Changing a minibinder against a LysR family transcriptional regulator

The target is a bacterial LysR family transcriptional regulator, possibly just one domain of it.

Target sequence: MARPPVTMADASQHLRPQIRILFGSATTLGPGKARVLETIAETGSISATARELGMSYRRCWMLVDSLNRCFCEPVITTATGGANGGGAALTGFGREIIRRYRDIEVKAAHSVRSDIDALCALMTAPED

Starting binder sequence: GVKEFKSEEELVEYFKKVKGISESDVKKAVALLKAGIFSELADAFLDNMTEEEFDAFVKWKKSQ

A model of the two together, with the target as the first chain:
């Protein structure tokens, strides 16, 4: 049984490119890591960030550690060095990284908008 | 229980002996975690740790 194509309005709301930036086989910067950084800026805590994003504390902590190792300066400072979380905040450099990443997302989405719309005309809405 | 790992060799031997994880899988998981690469192997390695083991692992990793 055929399902109707996605409308143009649905495409603009639901179908967007996701941008992952790779450096060889190492560290990525993508939507998930960007959201972790932004959520730390809001919550001030790795523990609270993990809870808000629905991920384990262990995974969130390892993501933060990975992010601080993949750039020439730290993107996050922590108040304690333990695995149990504690205070956390974006550095000025970390805020600049997020700004640049979101700008890349905007430029990429803009450059392929008509191609995305054309593809959407051939798709059906995802199932639950 | 384990309170700290003094070397990578000690860490590998601990997880091999105590958790029954192959030496190659422990080394691979550790290398992936050092490189910050997401993988099912590295996630499973972390998620199967006790709290004491995770604390010791984090302490060791920070000392690297």
């Amino acid at each position: 049984m055929a399902r109707p194509p996605v409308t143009m309005a649905d495409a603009s709301q639901h179908l967007r490119p996701q941008i992952r930036i790779l450096f060889g086989s190492a560290t990525t910067l993508g939507p998930g890591k960007a959201r972790v950084l932004e959520t730390i800026a809001e919550t001030g805590s790795i523990s609270a960030t993990a809870r808000e994003l629905g991920m384990s504390y262990r995974r969130c902590w390892m993501l933060v550690d990975s992010l601080n190792r993949c750039f020439c300066e730290p993107v996050i400072t922590t108040a304690t060095g333990g695995a149990n979380g504690g205070g956390a905040a974006l550095t000025g450099f970390g805020r600049e990284i997020i700004r640049r990443y979101r700008d890349i997302e905007v430029k990429a989405a803009h450059s392929v908008r008509s191609d995305i719309d054309a593809l959407c005309a051939l798709m059906t809405a995802p199932e639950d | 229980g384990v309170k700290e790992f003094k070397s990578e060799e000690e860490l590998v031997e601990y997880f091999k002996k105590v958790k029954g994880i192959s030496e190659s899988d422990v080394k691979k998981a550790v290398a992936l975690l050092k490189a910050g690469i997401f993988s099912e192997l590295a996630d499973a390695f972390l998620d199967n740790m006790t709290e004491e083991e995770f604390d010791a692992f984090v302490k060791w990793k920070k000392s690297q």

All structures and binding outcomes here are predictions, with no laboratory measurement behind them.

The first variant swaps V to F at position 58, in the binder's fourth helix. The starting design cannot be placed reliably on the target, so the valine has no known partners. The swap is predicted to be neutral. With the larger aromatic side chain the placement is still uncertain, and the starting design remains the running best.

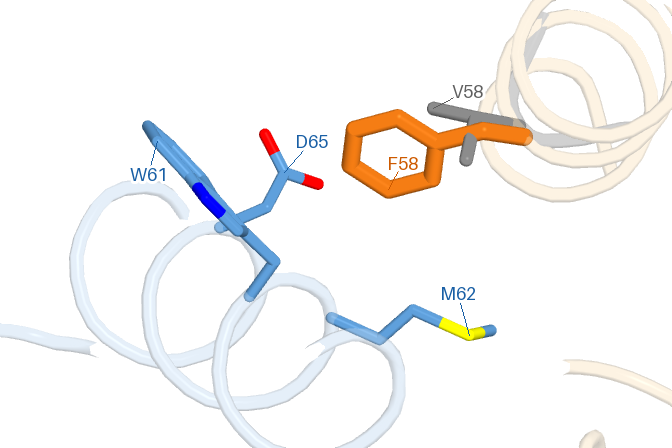
V to F at binder position 58 near target W61, M62 and D65, with the old binder overlaid on the new pose, the old side chain gray, the new one orange and target residues blue. Only one of the repeated predictions is pictured each time, with dashes for its possible hydrogen bonds; the text counts only contacts that most of the models share.

Next comes L to Q at position 46, in the third helix, where the leucine's contacts are likewise unknown. Computed binding goes down. The variant has no dependable pose either, but a polar amide may be a poor substitute for a hydrophobic side chain that supports the fold or the interface.

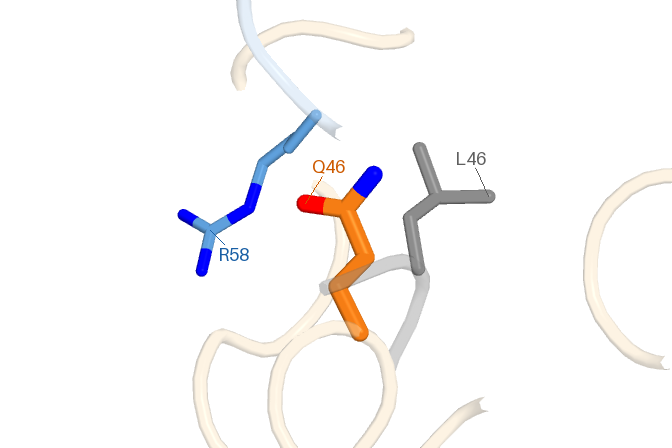
L to Q at binder position 46 near target R58, with the old binder overlaid on the new pose.

In the fourth helix, a variant swaps F to V at position 54, another residue without assigned partners. It comes out behind in the prediction, and its placement stays unresolved. Valine offers much less nonpolar surface than phenylalanine and is less suited to helices, either of which could matter.

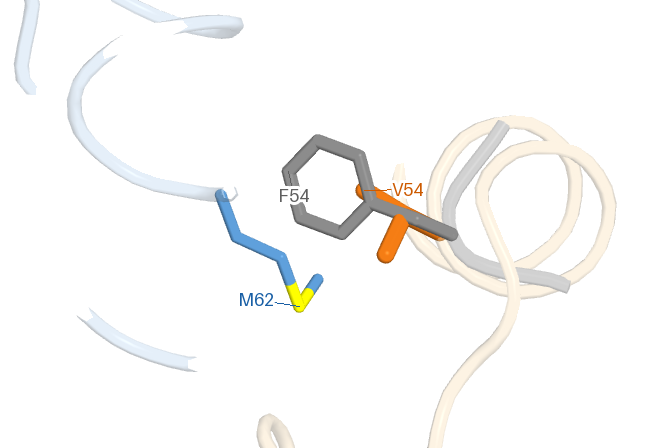
F to V at binder position 54 near target M62, with the old binder overlaid on the new pose.

The swap of M to E at position 49 puts a negative charge in the loop before the fourth helix. What the methionine touches is unknown. This is predicted to be deleterious. No trustworthy pose emerges to explain why, though the charge may disturb local hydrophobic packing.

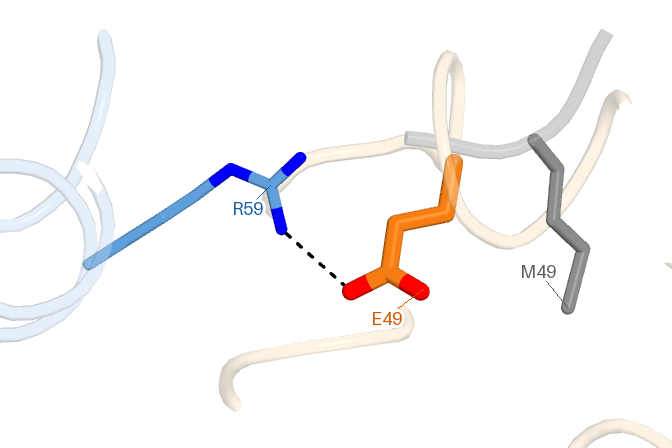
M to E at binder position 49 near target R59, with the old binder overlaid on the new pose.

Two fourth-helix swaps now come together, E to F at position 51 and F to Q at position 54, neither at a residue with established contacts. The pair is expected to hurt. The pose remains uncertain and the effects cannot be separated, although both variants that remove the binder's F54 fall behind, suggesting that its ring is useful.

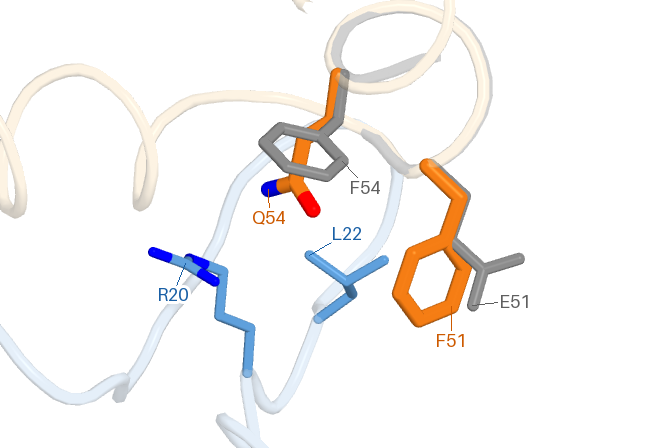
E to F at binder position 51 and F to Q at position 54, shown with target R20 and L22 and the old binder overlaid on the new pose.

In the loop between the second and third helices, a variant swaps F to L at position 38. The phenylalanine has no identifiable partner. The change is predicted to be tolerated, without a gain. Leucine keeps the position hydrophobic, and the binder still finds no definite place on the target.

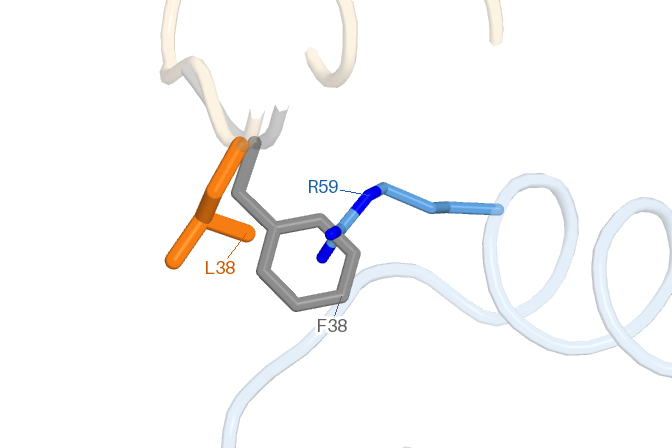
F to L at binder position 38 near target R59, with the old binder overlaid on the new pose.

The swap of L to M at position 33 alters the second helix, again where contacts cannot be assigned. Computed binding stays about level. The two side chains are similar in size and both nonpolar, which may be why little changes. The pose is still unsettled, and the starting design remains the running best.

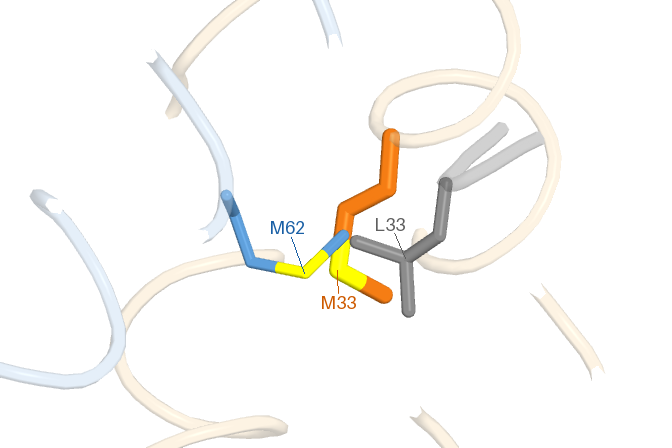
L to M at binder position 33, shown with target M62.

Near the end of the fourth helix, a variant swaps K to I at position 61, where the lysine has no known contacts. It comes out far ahead in the prediction and becomes the running best. The binder now takes a defined pose, with the isoleucine against target W61 and M62 and its backbone hydrogen bonded to target R69. A nonpolar side chain probably suits this tryptophan and methionine patch much better than a lysine, whose positive charge may also be unwelcome among the target's arginines.

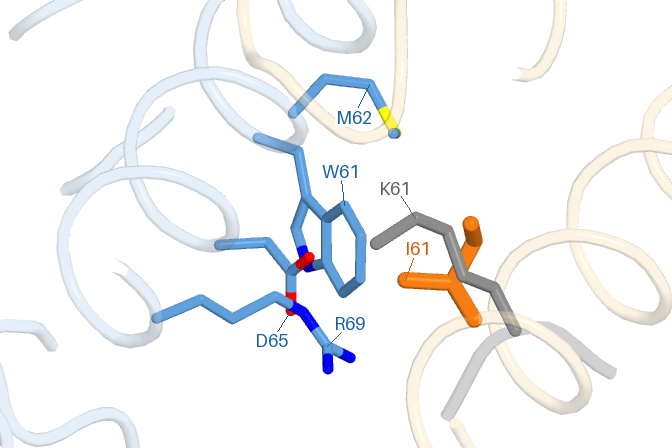
K to I at binder position 61, shown with target W61, M62, D65 and R69.

On that background come G to D at position 36, in the loop after the second helix, and K to R at position 62, in the fourth helix. The glycine only grazes target K33, L63 and S66, while the lysine rests against target W61. Together the swaps are predicted to be beneficial, and both carry forward. Binder D36 forms a salt bridge with target R59 and lies against T27, K33 and L63. Binder R62 pairs with target D65 and meets R69 through packing and a backbone hydrogen bond, despite their like charges.

The pose also shifts. The backbone of binder A35 gains hydrogen bonds to target R20 and T27, and binder F38 moves from target R59 to M55. Binder L33 leaves target M62, and binder I37 leaves target A26. Better charge pairing is a plausible reason for the gain, but neither swap can be credited alone.

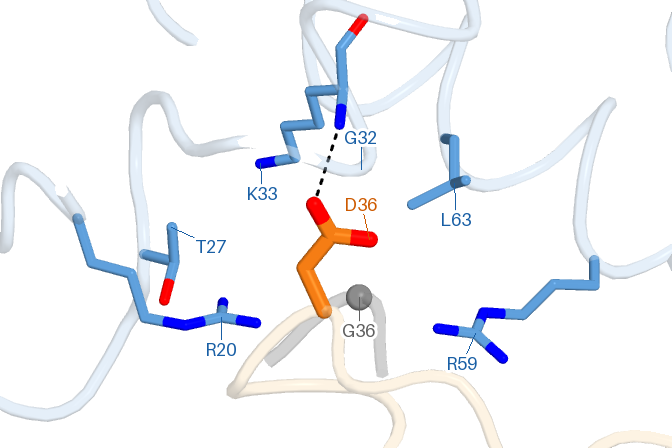
G to D at binder position 36 among target R20, T27, G32, K33, R59 and L63, with the old binder overlaid on the new pose.

The next variant swaps T to I at position 50, a loop residue that just brushes target R58. Computed binding goes down. Isoleucine makes the same faint contact, while binder R62 loses its backbone hydrogen bond to target R69. The local contacts explain little, but a threonine just before a helix often caps it with its hydroxyl, which isoleucine cannot do.

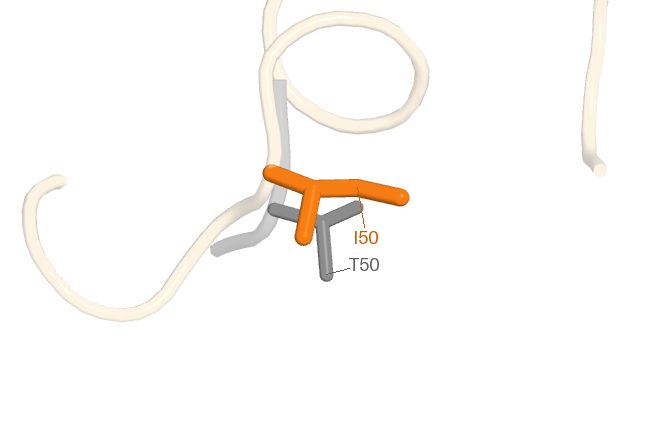
T to I at binder position 50, with no target residue near enough to draw.

In the third helix, a variant swaps D to L at position 43. The aspartate sits against target S56 and hydrogen bonds to its backbone. The swap is predicted to be severely damaging. Leucine lies against target R59 instead, and the binder shifts. Binder A35 loses its hydrogen bonds to target R20 and T27, binder D36 leaves target K33 for S66 and a salt bridge with R69, and binder F38 meets target M62. The aspartate probably anchors the pose through a polar interaction that leucine cannot supply.

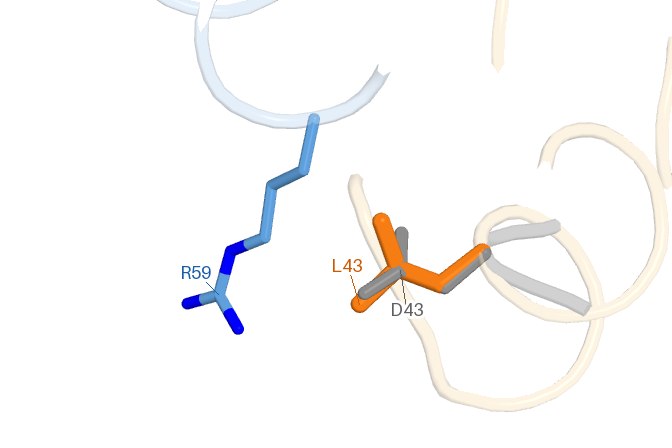
D to L at binder position 43 near target R59, with the old binder overlaid on the new pose.

Another variant swaps I to Y at position 61. In the running best, whose pose has moved since the isoleucine arrived, this residue makes only glancing contact with target M62. Computed binding goes up, and the tyrosine is carried forward. Its ring settles against M62, although binder D36 loses contact with target L63 and binder R62 loses its backbone hydrogen bond to target R69. Like isoleucine, tyrosine offers an uncharged packing surface, but it reaches farther, and aromatic rings pair well with methionine sulfur.

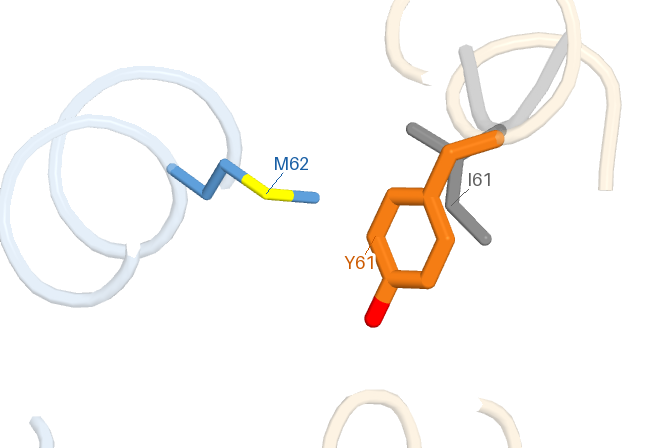
I to Y at binder position 61, shown with target M62.

The swap of S to N at position 39 changes a loop residue that lightly touches target R59. It is predicted to be neutral and is not kept. Asparagine holds no lasting contact with the target, suggesting that the serine's touch contributes little.

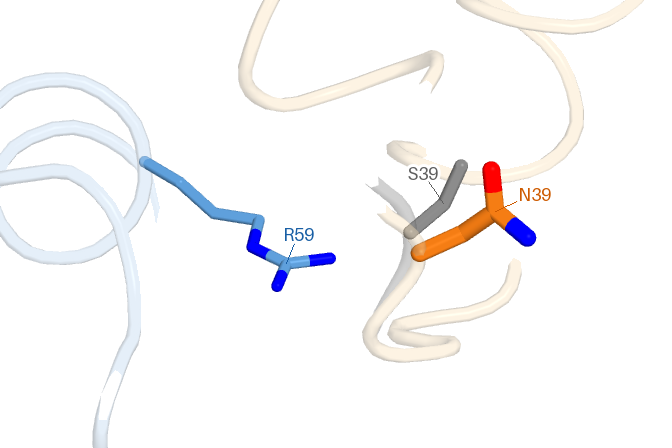
S to N at binder position 39, shown with target R59.

At the end of the second helix, a variant swaps A to Y at position 35. The alanine's backbone hydrogen bonds to target R20. The variant comes out about even in the prediction, so alanine stays. Tyrosine keeps that bond, adds a backbone bond to target T27 and leans on target L22. The added contacts bring no clear benefit, perhaps because this position works mainly through its backbone.

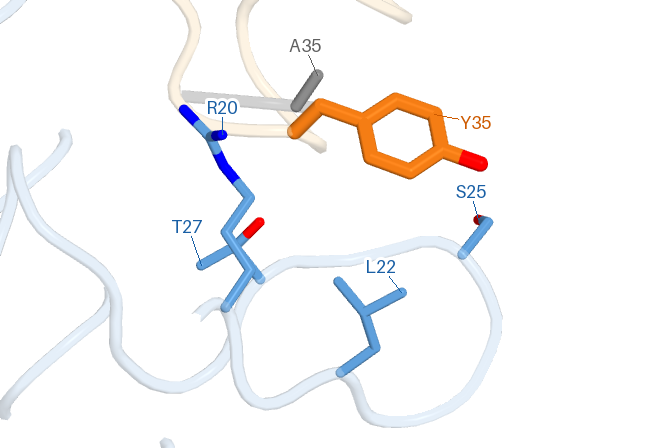
A to Y at binder position 35, shown with target R20, L22, S25 and T27.

Back in the fourth helix, a variant swaps F to W at position 57, where the phenylalanine nestles against target M62. This is expected to hurt. Tryptophan touches the same methionine, so the contacts do not explain the loss. Its bulkier ring may simply fit the space less well.

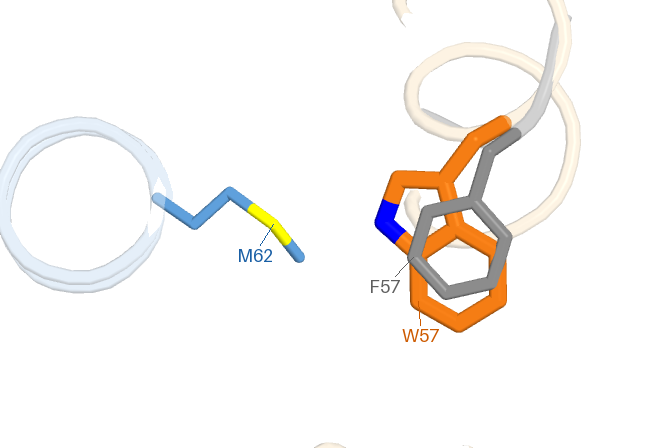
F to W at binder position 57, shown with target M62.

In the third helix, a variant swaps A to Y at position 42, where the alanine has no persistent contact with the target. It comes out behind in the prediction. Yet the tyrosine lies along target R59 and hydrogen bonds to it, and binder R62 regains its backbone bond to target R69. These gains leave the decline unexplained, though the ring might crowd the binder's own helices or disturb the charge pairing around R59.

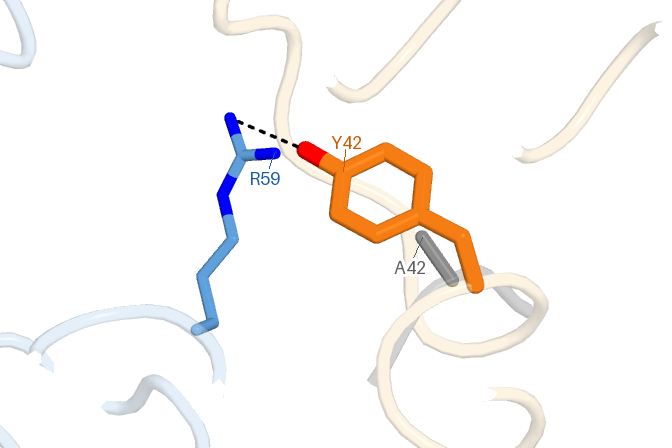
A to Y at binder position 42, shown with target R59.

The best design overall carries G to D at position 36, K to Y at position 61 and K to R at position 62. Its predicted binding is far better than that of the starting design, and its interface is modelled with confidence.

Final binder sequence: GVKEFKSEEELVEYFKKVKGISESDVKKAVALLKADIFSELADAFLDNMTEEEFDAFVKWYRSQ

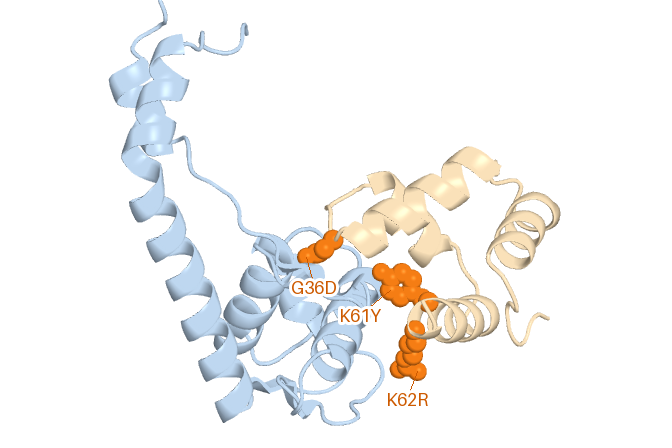
The whole final complex, with the target pale blue, the binder pale orange and the side chains that differ from the start as orange spheres.

The predictions favor a binder that covers the target's hydrophobic W61 and M62 while matching the charges around them. Binder L46, F54, F57 and Y61 gather on M62, and binder F54 and V58 lie against W61. Position 61 does best with an aromatic ring, followed by isoleucine and then lysine. Leucine at 46 and phenylalanine at 54 and 57 are preferred to the replacements tried.

Around that patch, the models favor acidic side chains facing the target's arginines. Binder D36 and D43 pair with target R59, binder E51 pairs with target R58, and binder D43 and D47 hydrogen bond to target S56. At the acidic target residue D65, binder R62 supplies the opposite charge. The backbones of binder A35, I37, L46 and M49 add hydrogen bonds to the target's arginines.

The change the predictions argue against most is replacing the binder's D43 with a hydrophobic leucine. They also disfavor a lysine at 61, a glutamate at 49, an isoleucine at 50, and extra bulk at 42 or 57, even where a larger side chain makes new contacts.